# Side-chain replacements in a minibinder against a DnaD domain-containing protein

The binder covers a surface of helices and adjoining loops on a DnaD domain-containing protein from Bacillaceae. One part of this surface presents a glycine, a leucine and an isoleucine, bordered by charged side chains. The other offers a valine and a tyrosine next to asparagines and an arginine.

Target sequence: MNLKNLSEEEKNLIYSADPFQMTQTILNSNLRGLEKISIESIKSMNLLPVEVVNVLLVYFYSEYAGQVYNRNDLKRLYHLWASAGIRTYEDALEMTERDIHSELGYRP

Starting design, a helical minibinder of 89 residues: SYLSRELREEILREIKEEKDNLMRQIYEYRRDVSPRMRRIAREYLRAYREFVRYAREERPRAEVERKLEKVRMLKRELRVMVQDIKRRQ

In the starting design, the binder's first helix lies along target Arg32, Gly33, Leu34, Lys36 and Ile37, while its third helix reaches target Leu34, Glu40, Asn70, Asn72 and Tyr106. Each trial makes one replacement in the parent, meaning the best design so far. All structures and outcomes here are computed, and none is measured in an assay.

## Trial 1: tyrosine in place of Arg76

If tyrosine is put in place of binder Arg76, binding to the target is likely to be better. The arginine, on the third helix, rests against target Asn70 and hydrogen bonds to target Tyr106. Tyrosine gives up that bond but lies along the target loop of Val68, Tyr69 and Asn70, suggesting that a broad ring suits this loop better than a flexible, charged chain. Tyr76 is carried forward.

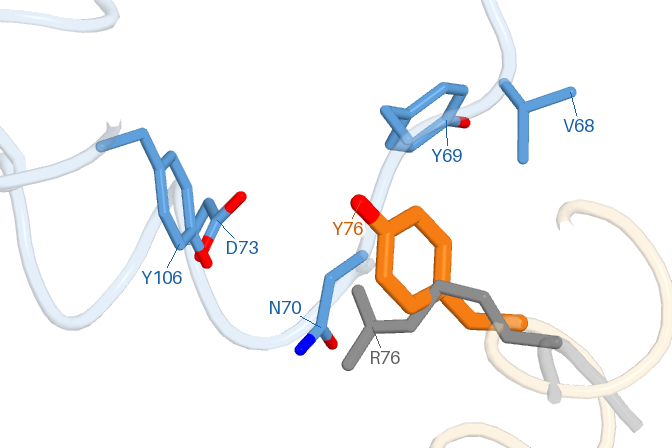
Tyrosine (orange) in place of Arg76 (gray), with target Val68, Tyr69, Asn70, Asp73 and Tyr106 in blue. Here and below, any dashes link polar atoms that lie close in one sampled model; the text goes by what most predictions agree on, which may be fewer bonds.

## Trial 2: threonine in place of Glu69

With threonine in place of binder Glu69, predicted affinity falls relative to the parent. The glutamate extends from the third helix to meet target Asn72, which threonine only grazes. The shorter side chain probably lacks the necessary reach, and Glu69 stays.

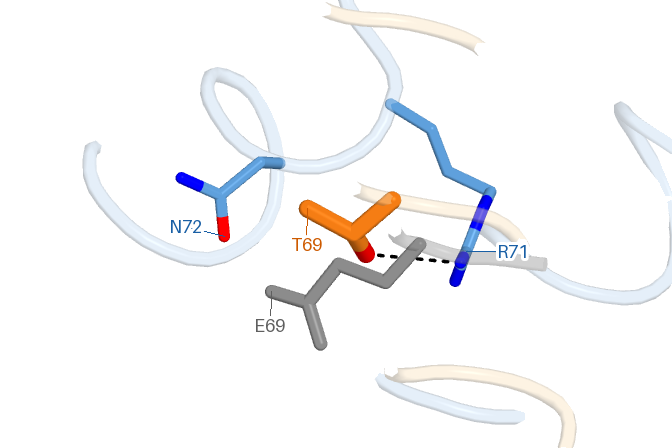
Threonine in place of Glu69, with target Arg71 and Asn72.

## Trial 3: aspartate in place of Ile15

Bearing aspartate in place of Ile15, the binder is predicted to bind much less strongly. The isoleucine, on the first helix, sits against target Leu34, whereas the variant has no reliable bound arrangement. A likely cause is the cost of stripping water from a charged group beside a leucine. The parent is kept.

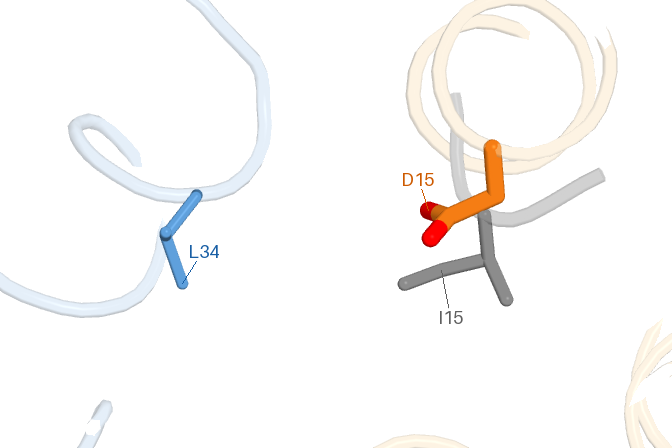
Aspartate in place of Ile15, with target Leu34.

## Trial 4: phenylalanine in place of Leu68

The variant with phenylalanine in place of binder Leu68 performs far worse than the parent in the prediction. This third-helix leucine meets target Leu34, and with phenylalanine the binder's placement becomes uncertain. Both side chains are hydrophobic, so the ring's size or shape is the probable difficulty. Leu68 stays.

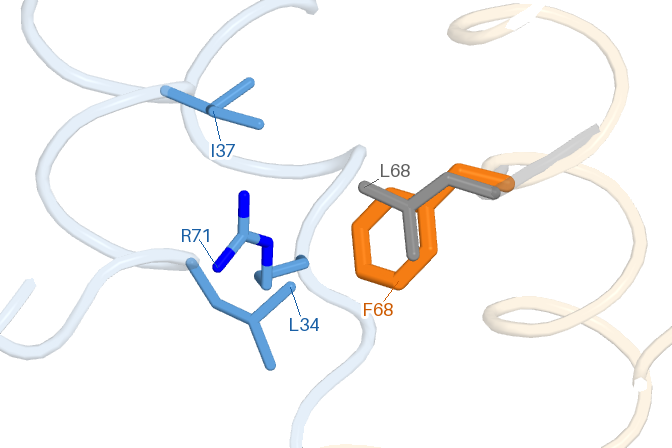
Phenylalanine in place of Leu68, laid onto the parent's pose, with target Leu34, Ile37 and Arg71.

## Trial 5: aspartate in place of Glu14

Against the parent, aspartate in place of binder Glu14 likely loses on binding by a wide margin. From the first helix, the glutamate lies across target Arg32, Gly33 and Leu34 and hydrogen bonds to the backbone of the latter two. The variant yields no dependable complex. Aspartate keeps the charge but is one carbon shorter, which may make those bonds harder to form in this parent. Glu14 is retained.

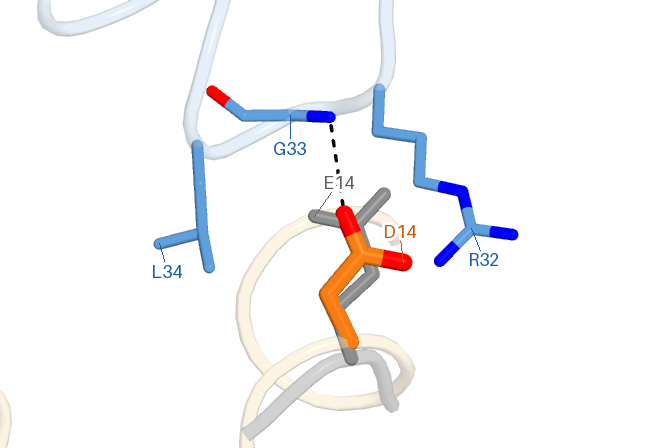
Aspartate in place of Glu14, with target Arg32, Gly33 and Leu34.

## Trial 6: glutamine in place of Glu14

In this model, glutamine in place of Glu14 appears to leave the binder much worse at binding. Glutamine matches glutamate's length, yet the variant cannot be placed with confidence. Target Gly33 and Leu34 begin a helix, where exposed backbone amides generally favor a negative partner, so the lost charge may be responsible. The parent is unchanged.

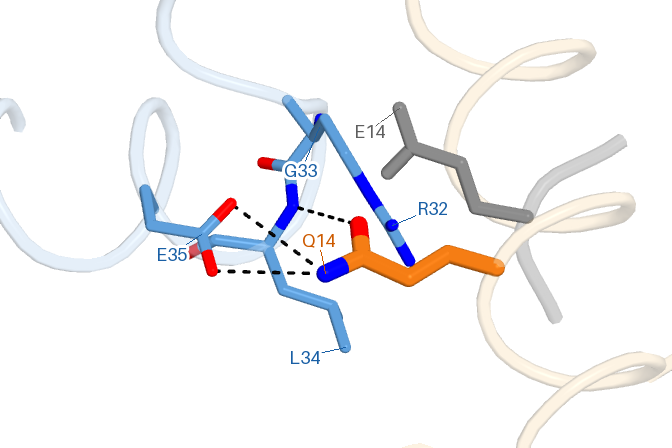
Glutamine in place of Glu14, with target Arg32, Gly33, Leu34 and Glu35.

## Trial 7: tyrosine in place of Glu65

If tyrosine is put in place of binder Glu65, binding is likely to be poorer. Either side chain reaches target Ile37 from the third helix, so the ring finds no new partner, and binder Leu7 loses contact with target Lys36. The added bulk may shift how the binder sits. Glu65 stays.

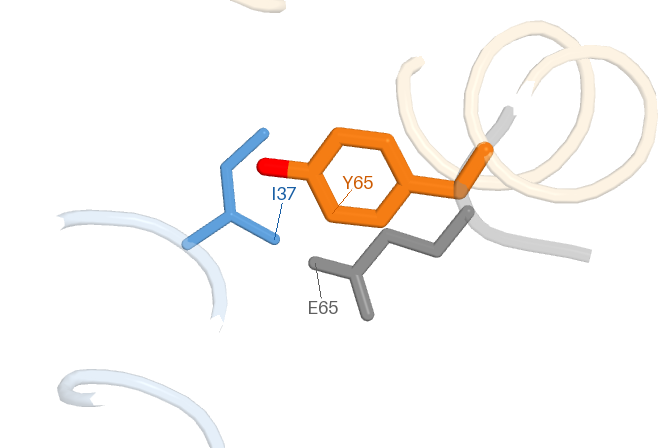
Tyrosine in place of Glu65, with target Ile37.

## Trial 8: tryptophan in place of Arg61

With tryptophan in place of binder Arg61, predicted affinity falls sharply. The arginine, on the third helix, forms a salt bridge with target Glu40. A neutral ring cannot supply that pairing, which may explain why the variant has no well-defined position on the target. Arg61 is retained.

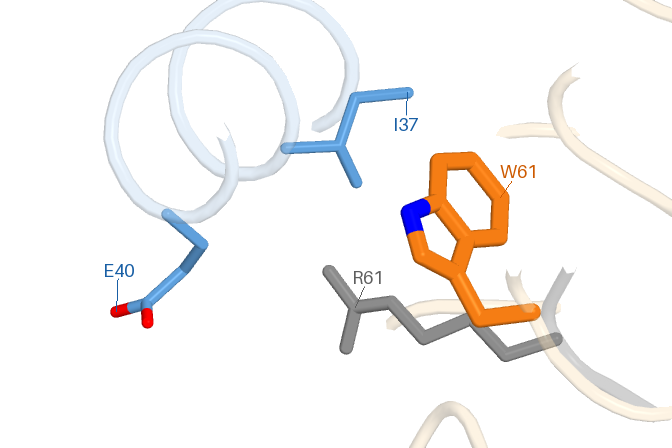
Tryptophan in place of Arg61, with target Ile37 and Glu40.

## Trial 9: asparagine in place of Ile11

Bearing asparagine in place of Ile11, the binder is expected to bind far less strongly. This first-helix isoleucine covers target Gly33, Leu34 and Ile37, while the variant's contacts are too uncertain to describe. A polar amide is presumably a poor cover for so nonpolar a patch. Ile11 stays.

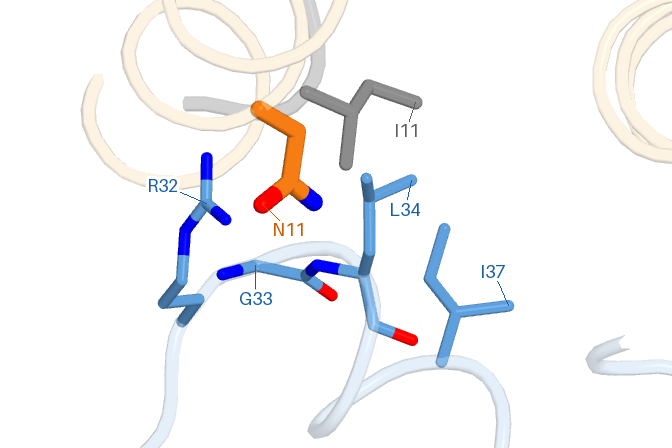
Asparagine in place of Ile11, laid onto the parent's pose, with target Arg32, Gly33, Leu34 and Ile37.

## Trial 10: threonine in place of Ile15

The variant with threonine in place of binder Ile15 performs far better than the parent in the prediction. Threonine touches target Leu34, as isoleucine does, and the contact changes lie elsewhere. Binder Glu18 gains a salt bridge with target Arg71, binder Arg61 settles against target Glu40, and binder Leu3 meets target Ile37 as binder Leu7 leaves it.

Threonine is branched like isoleucine but smaller, and it lacks aspartate's charge. It may therefore let the binder seat itself more favorably, although the local contact alone does not explain the gain. Thr15 is carried forward with Tyr76.

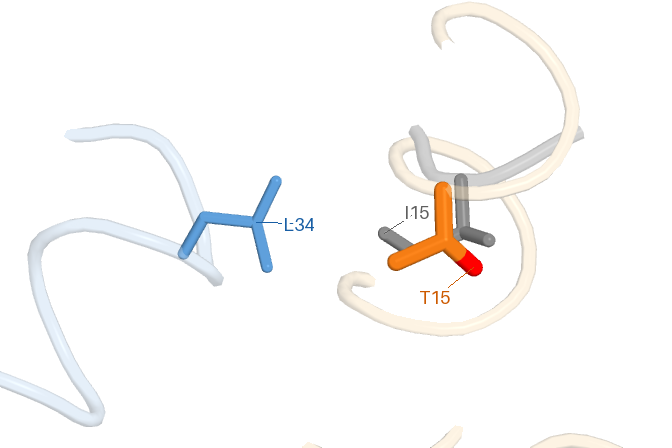
Threonine in place of Ile15, with target Leu34.

## Trial 11: aspartate in place of Glu18

Against the parent, aspartate in place of binder Glu18 likely ties on binding. The first-helix glutamate forms salt bridges with target Arg32 and Arg71, and the shorter aspartate pairs only with the former. The bridge to target Arg71 thus seems dispensable, and is unlikely to account for the previous gain by itself. The parent keeps Glu18.

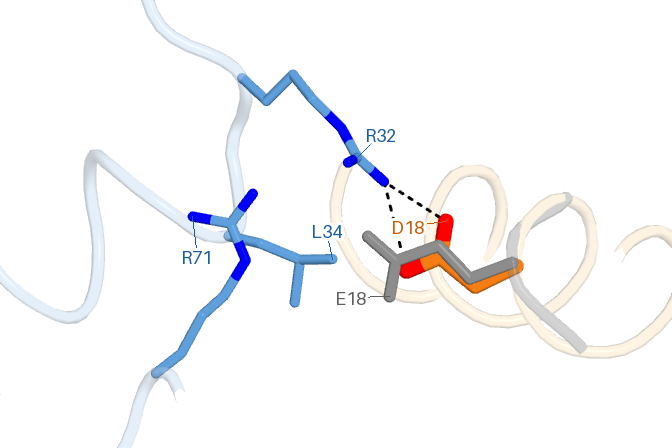
Aspartate in place of Glu18, with target Arg32, Leu34 and Arg71.

## Trial 12: tryptophan in place of Glu10

In this model, tryptophan in place of Glu10 appears to leave the binder far worse at binding. The glutamate, on the first helix, rests on target Gly33, hydrogen bonds to its backbone and forms a salt bridge with target Lys36. No trustworthy complex emerges with tryptophan, plausibly because it removes the charge and adds bulk near the target backbone. Glu10 stays.

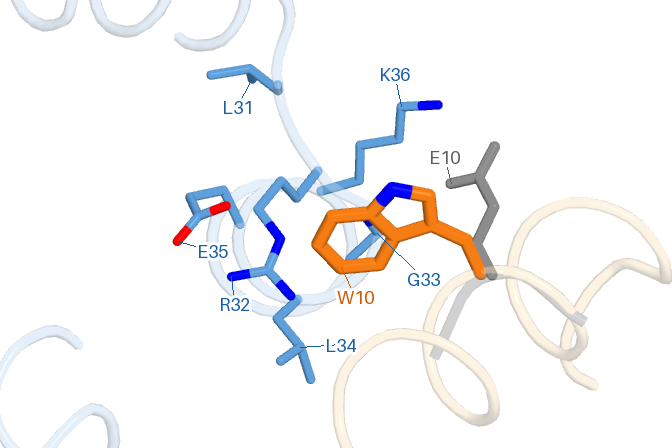
Tryptophan in place of Glu10, laid onto the parent's pose, with target Leu31 through Lys36.

## Trial 13: isoleucine in place of Arg72

If isoleucine is put in place of binder Arg72, binding is likely to be better. The third-helix arginine hydrogen bonds to target Ser38 and the backbone of target Leu34, and lies against target Arg71 and Asn72. Isoleucine keeps that packing without the hydrogen bonds, while binder Arg61 eases off target Glu40 but keeps its salt bridge. Removing a positive charge beside target Arg71 may outweigh these losses. Ile72 is carried forward with Thr15 and Tyr76.

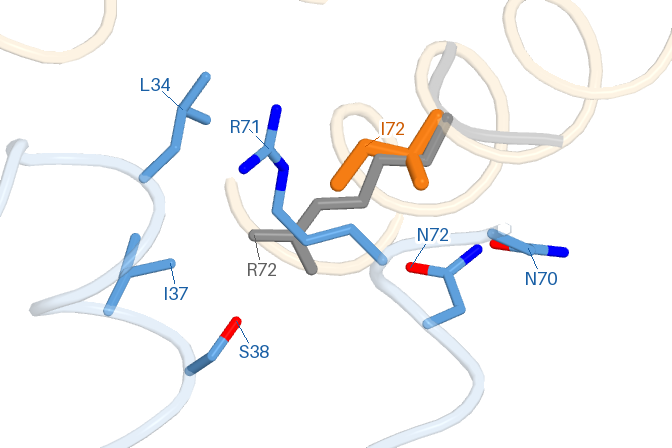
Isoleucine in place of Arg72, with target Leu34, Ile37, Ser38, Asn70, Arg71 and Asn72.

## Trial 14: glutamine in place of Met73

With glutamine in place of binder Met73, predicted affinity stays level. The methionine, on the third helix, only brushes target Asn70 and Asn72. Glutamine adds a hydrogen bond to target Asn70, but this may merely replace a bond to water. Met73 is retained.

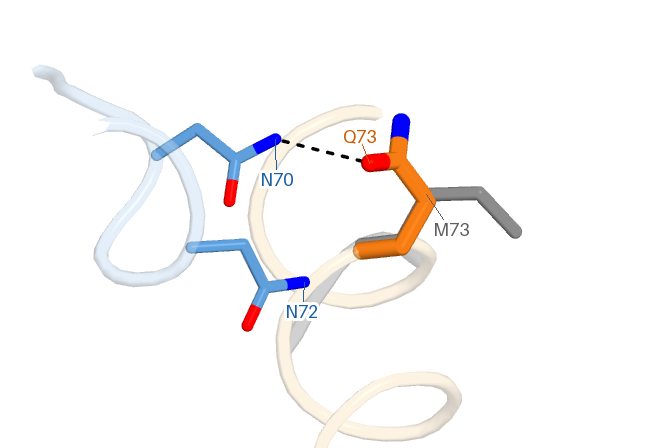
Glutamine in place of Met73, with target Asn70 and Asn72.

## Trial 15: aspartate in place of Glu14

Bearing aspartate in place of Glu14, the current parent is predicted to bind with about unchanged strength. Aspartate preserves the backbone hydrogen bonds to target Gly33 and Leu34, loses the packing against that glycine, and adds a salt bridge with target Arg32. Binder Leu7 and Ile11 also gain contact with target Ile37, and binder Glu10 settles against target Lys36.

The same replacement is very costly in trial 5. The parent has since acquired Thr15 and Ile72, which may help accommodate the shorter acid, though no variant separates their roles in this. Glu14 stays.

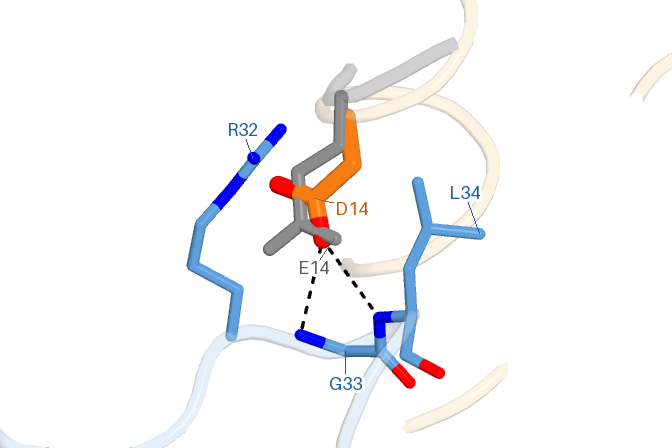
Aspartate in place of Glu14, with target Arg32, Gly33 and Leu34.

## Trial 16: alanine in place of Leu7

The variant with alanine in place of binder Leu7 performs far worse than the parent in the prediction. The first-helix leucine lies against target Gly33 and Lys36, and without it the binder's position is unresolved. A methyl group is probably too small to cover this surface. Leu7 is retained.

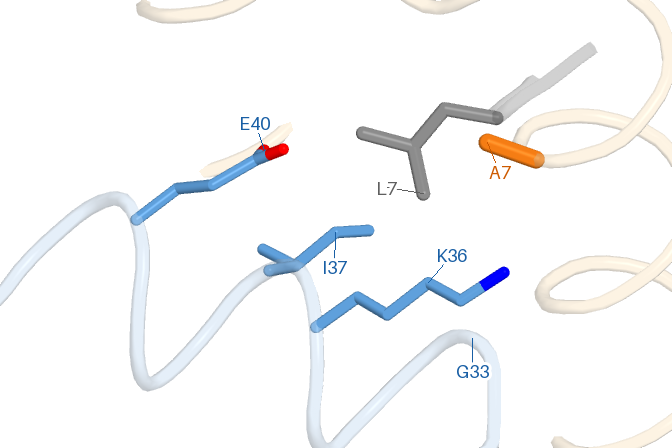
Alanine in place of Leu7, with target Gly33, Lys36, Ile37 and Glu40.

## Trial 17: methionine in place of Ile11

Against the parent, methionine in place of binder Ile11 likely loses on binding. Isoleucine here covers target Gly33 and Leu34, whereas methionine meets target Ile37 instead. That target residue also gains binder Leu7 and loses binder Leu68, and binder Glu17 forms a salt bridge with target Arg32. Taken with the asparagine result, this suggests that the position needs a compact, branched shape as well as nonpolar character. Ile11 stays.

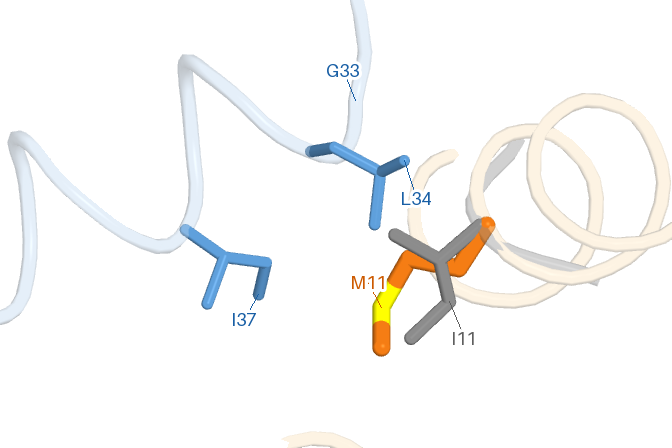
Methionine in place of Ile11, with target Gly33, Leu34 and Ile37.

## Trial 18: tyrosine in place of Leu68

In this model, tyrosine in place of Leu68 appears to leave the binder much worse at binding. The leucine fits against target Leu34 and Ile37, while the variant finds no convincing fit. As with phenylalanine, an aromatic ring seems too bulky for the space. The parent is kept.

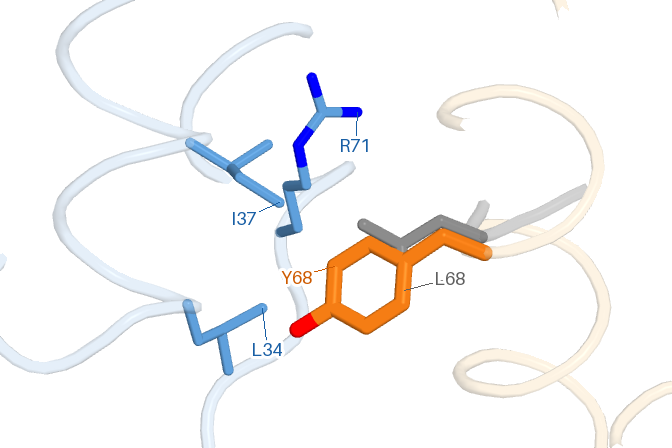
Tyrosine in place of Leu68, with target Leu34, Ile37 and Arg71.

## Trial 19: tyrosine in place of Met73

If tyrosine is put in place of binder Met73, binding is likely to be comparable. Both side chains make only glancing contact with target Asn70 and Asn72. Together with the glutamine result, this points to a tolerant position at the interface edge. Met73 stays.

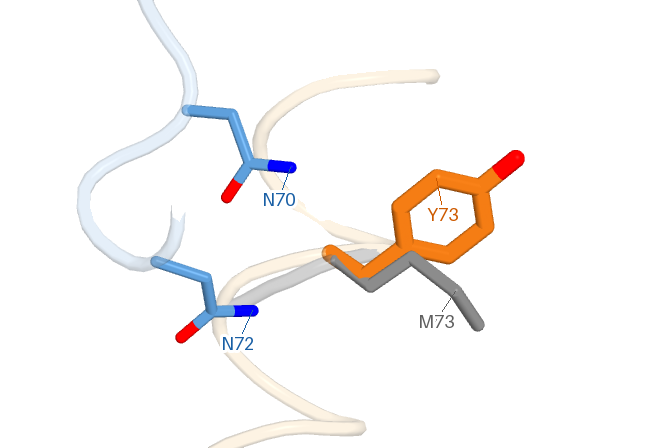
Tyrosine in place of Met73, with target Asn70 and Asn72.

## The final design and the target's preferences

The best design has threonine in place of Ile15, isoleucine in place of Arg72 and tyrosine in place of Arg76. It is predicted to bind far better than the start, and its interface is modelled with confidence.

Final sequence: SYLSRELREEILRETKEEKDNLMRQIYEYRRDVSPRMRRIAREYLRAYREFVRYAREERPRAEVERKLEKVIMLKYELRVMVQDIKRRQ

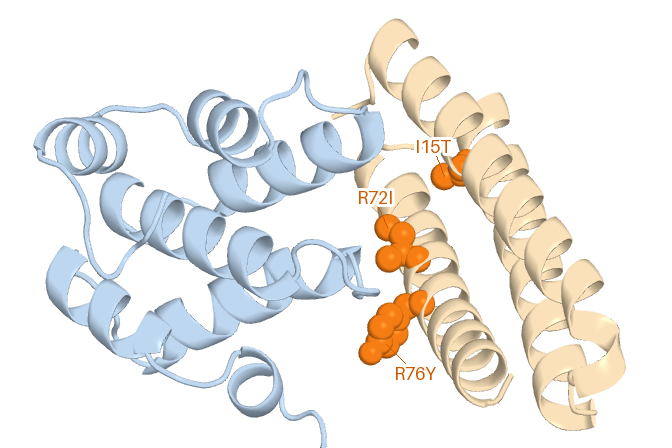
The whole final complex, with the target in pale blue, the binder in pale orange and the side chains that differ from the start as orange spheres.

The predictions favor closely fitted aliphatic side chains over target Gly33, Leu34 and Ile37, supplied by binder Leu7, Ile11 and Leu68, with a small, uncharged threonine at binder position 15. Around this patch they favor complementary charges: binder Glu10 for target Lys36, binder Arg61 for target Glu40, and an acid at binder position 14 for the backbone at the start of the target helix. Glutamate is the safer acid there, since aspartate is tolerated in only one of the two parents tried. On the neighboring surface, they favor isoleucine at binder position 72 beside target Arg71, tyrosine at binder position 76 along the target loop, and the reach of binder Glu69 toward target Asn72.

In the binder, position 18 accepts either acid, and position 73 accepts methionine, glutamine or tyrosine. The predictions argue against aromatic rings at binder positions 10, 61, 65 and 68, alanine at 7, asparagine or methionine at 11, glutamine at 14, aspartate at 15 and threonine at 69.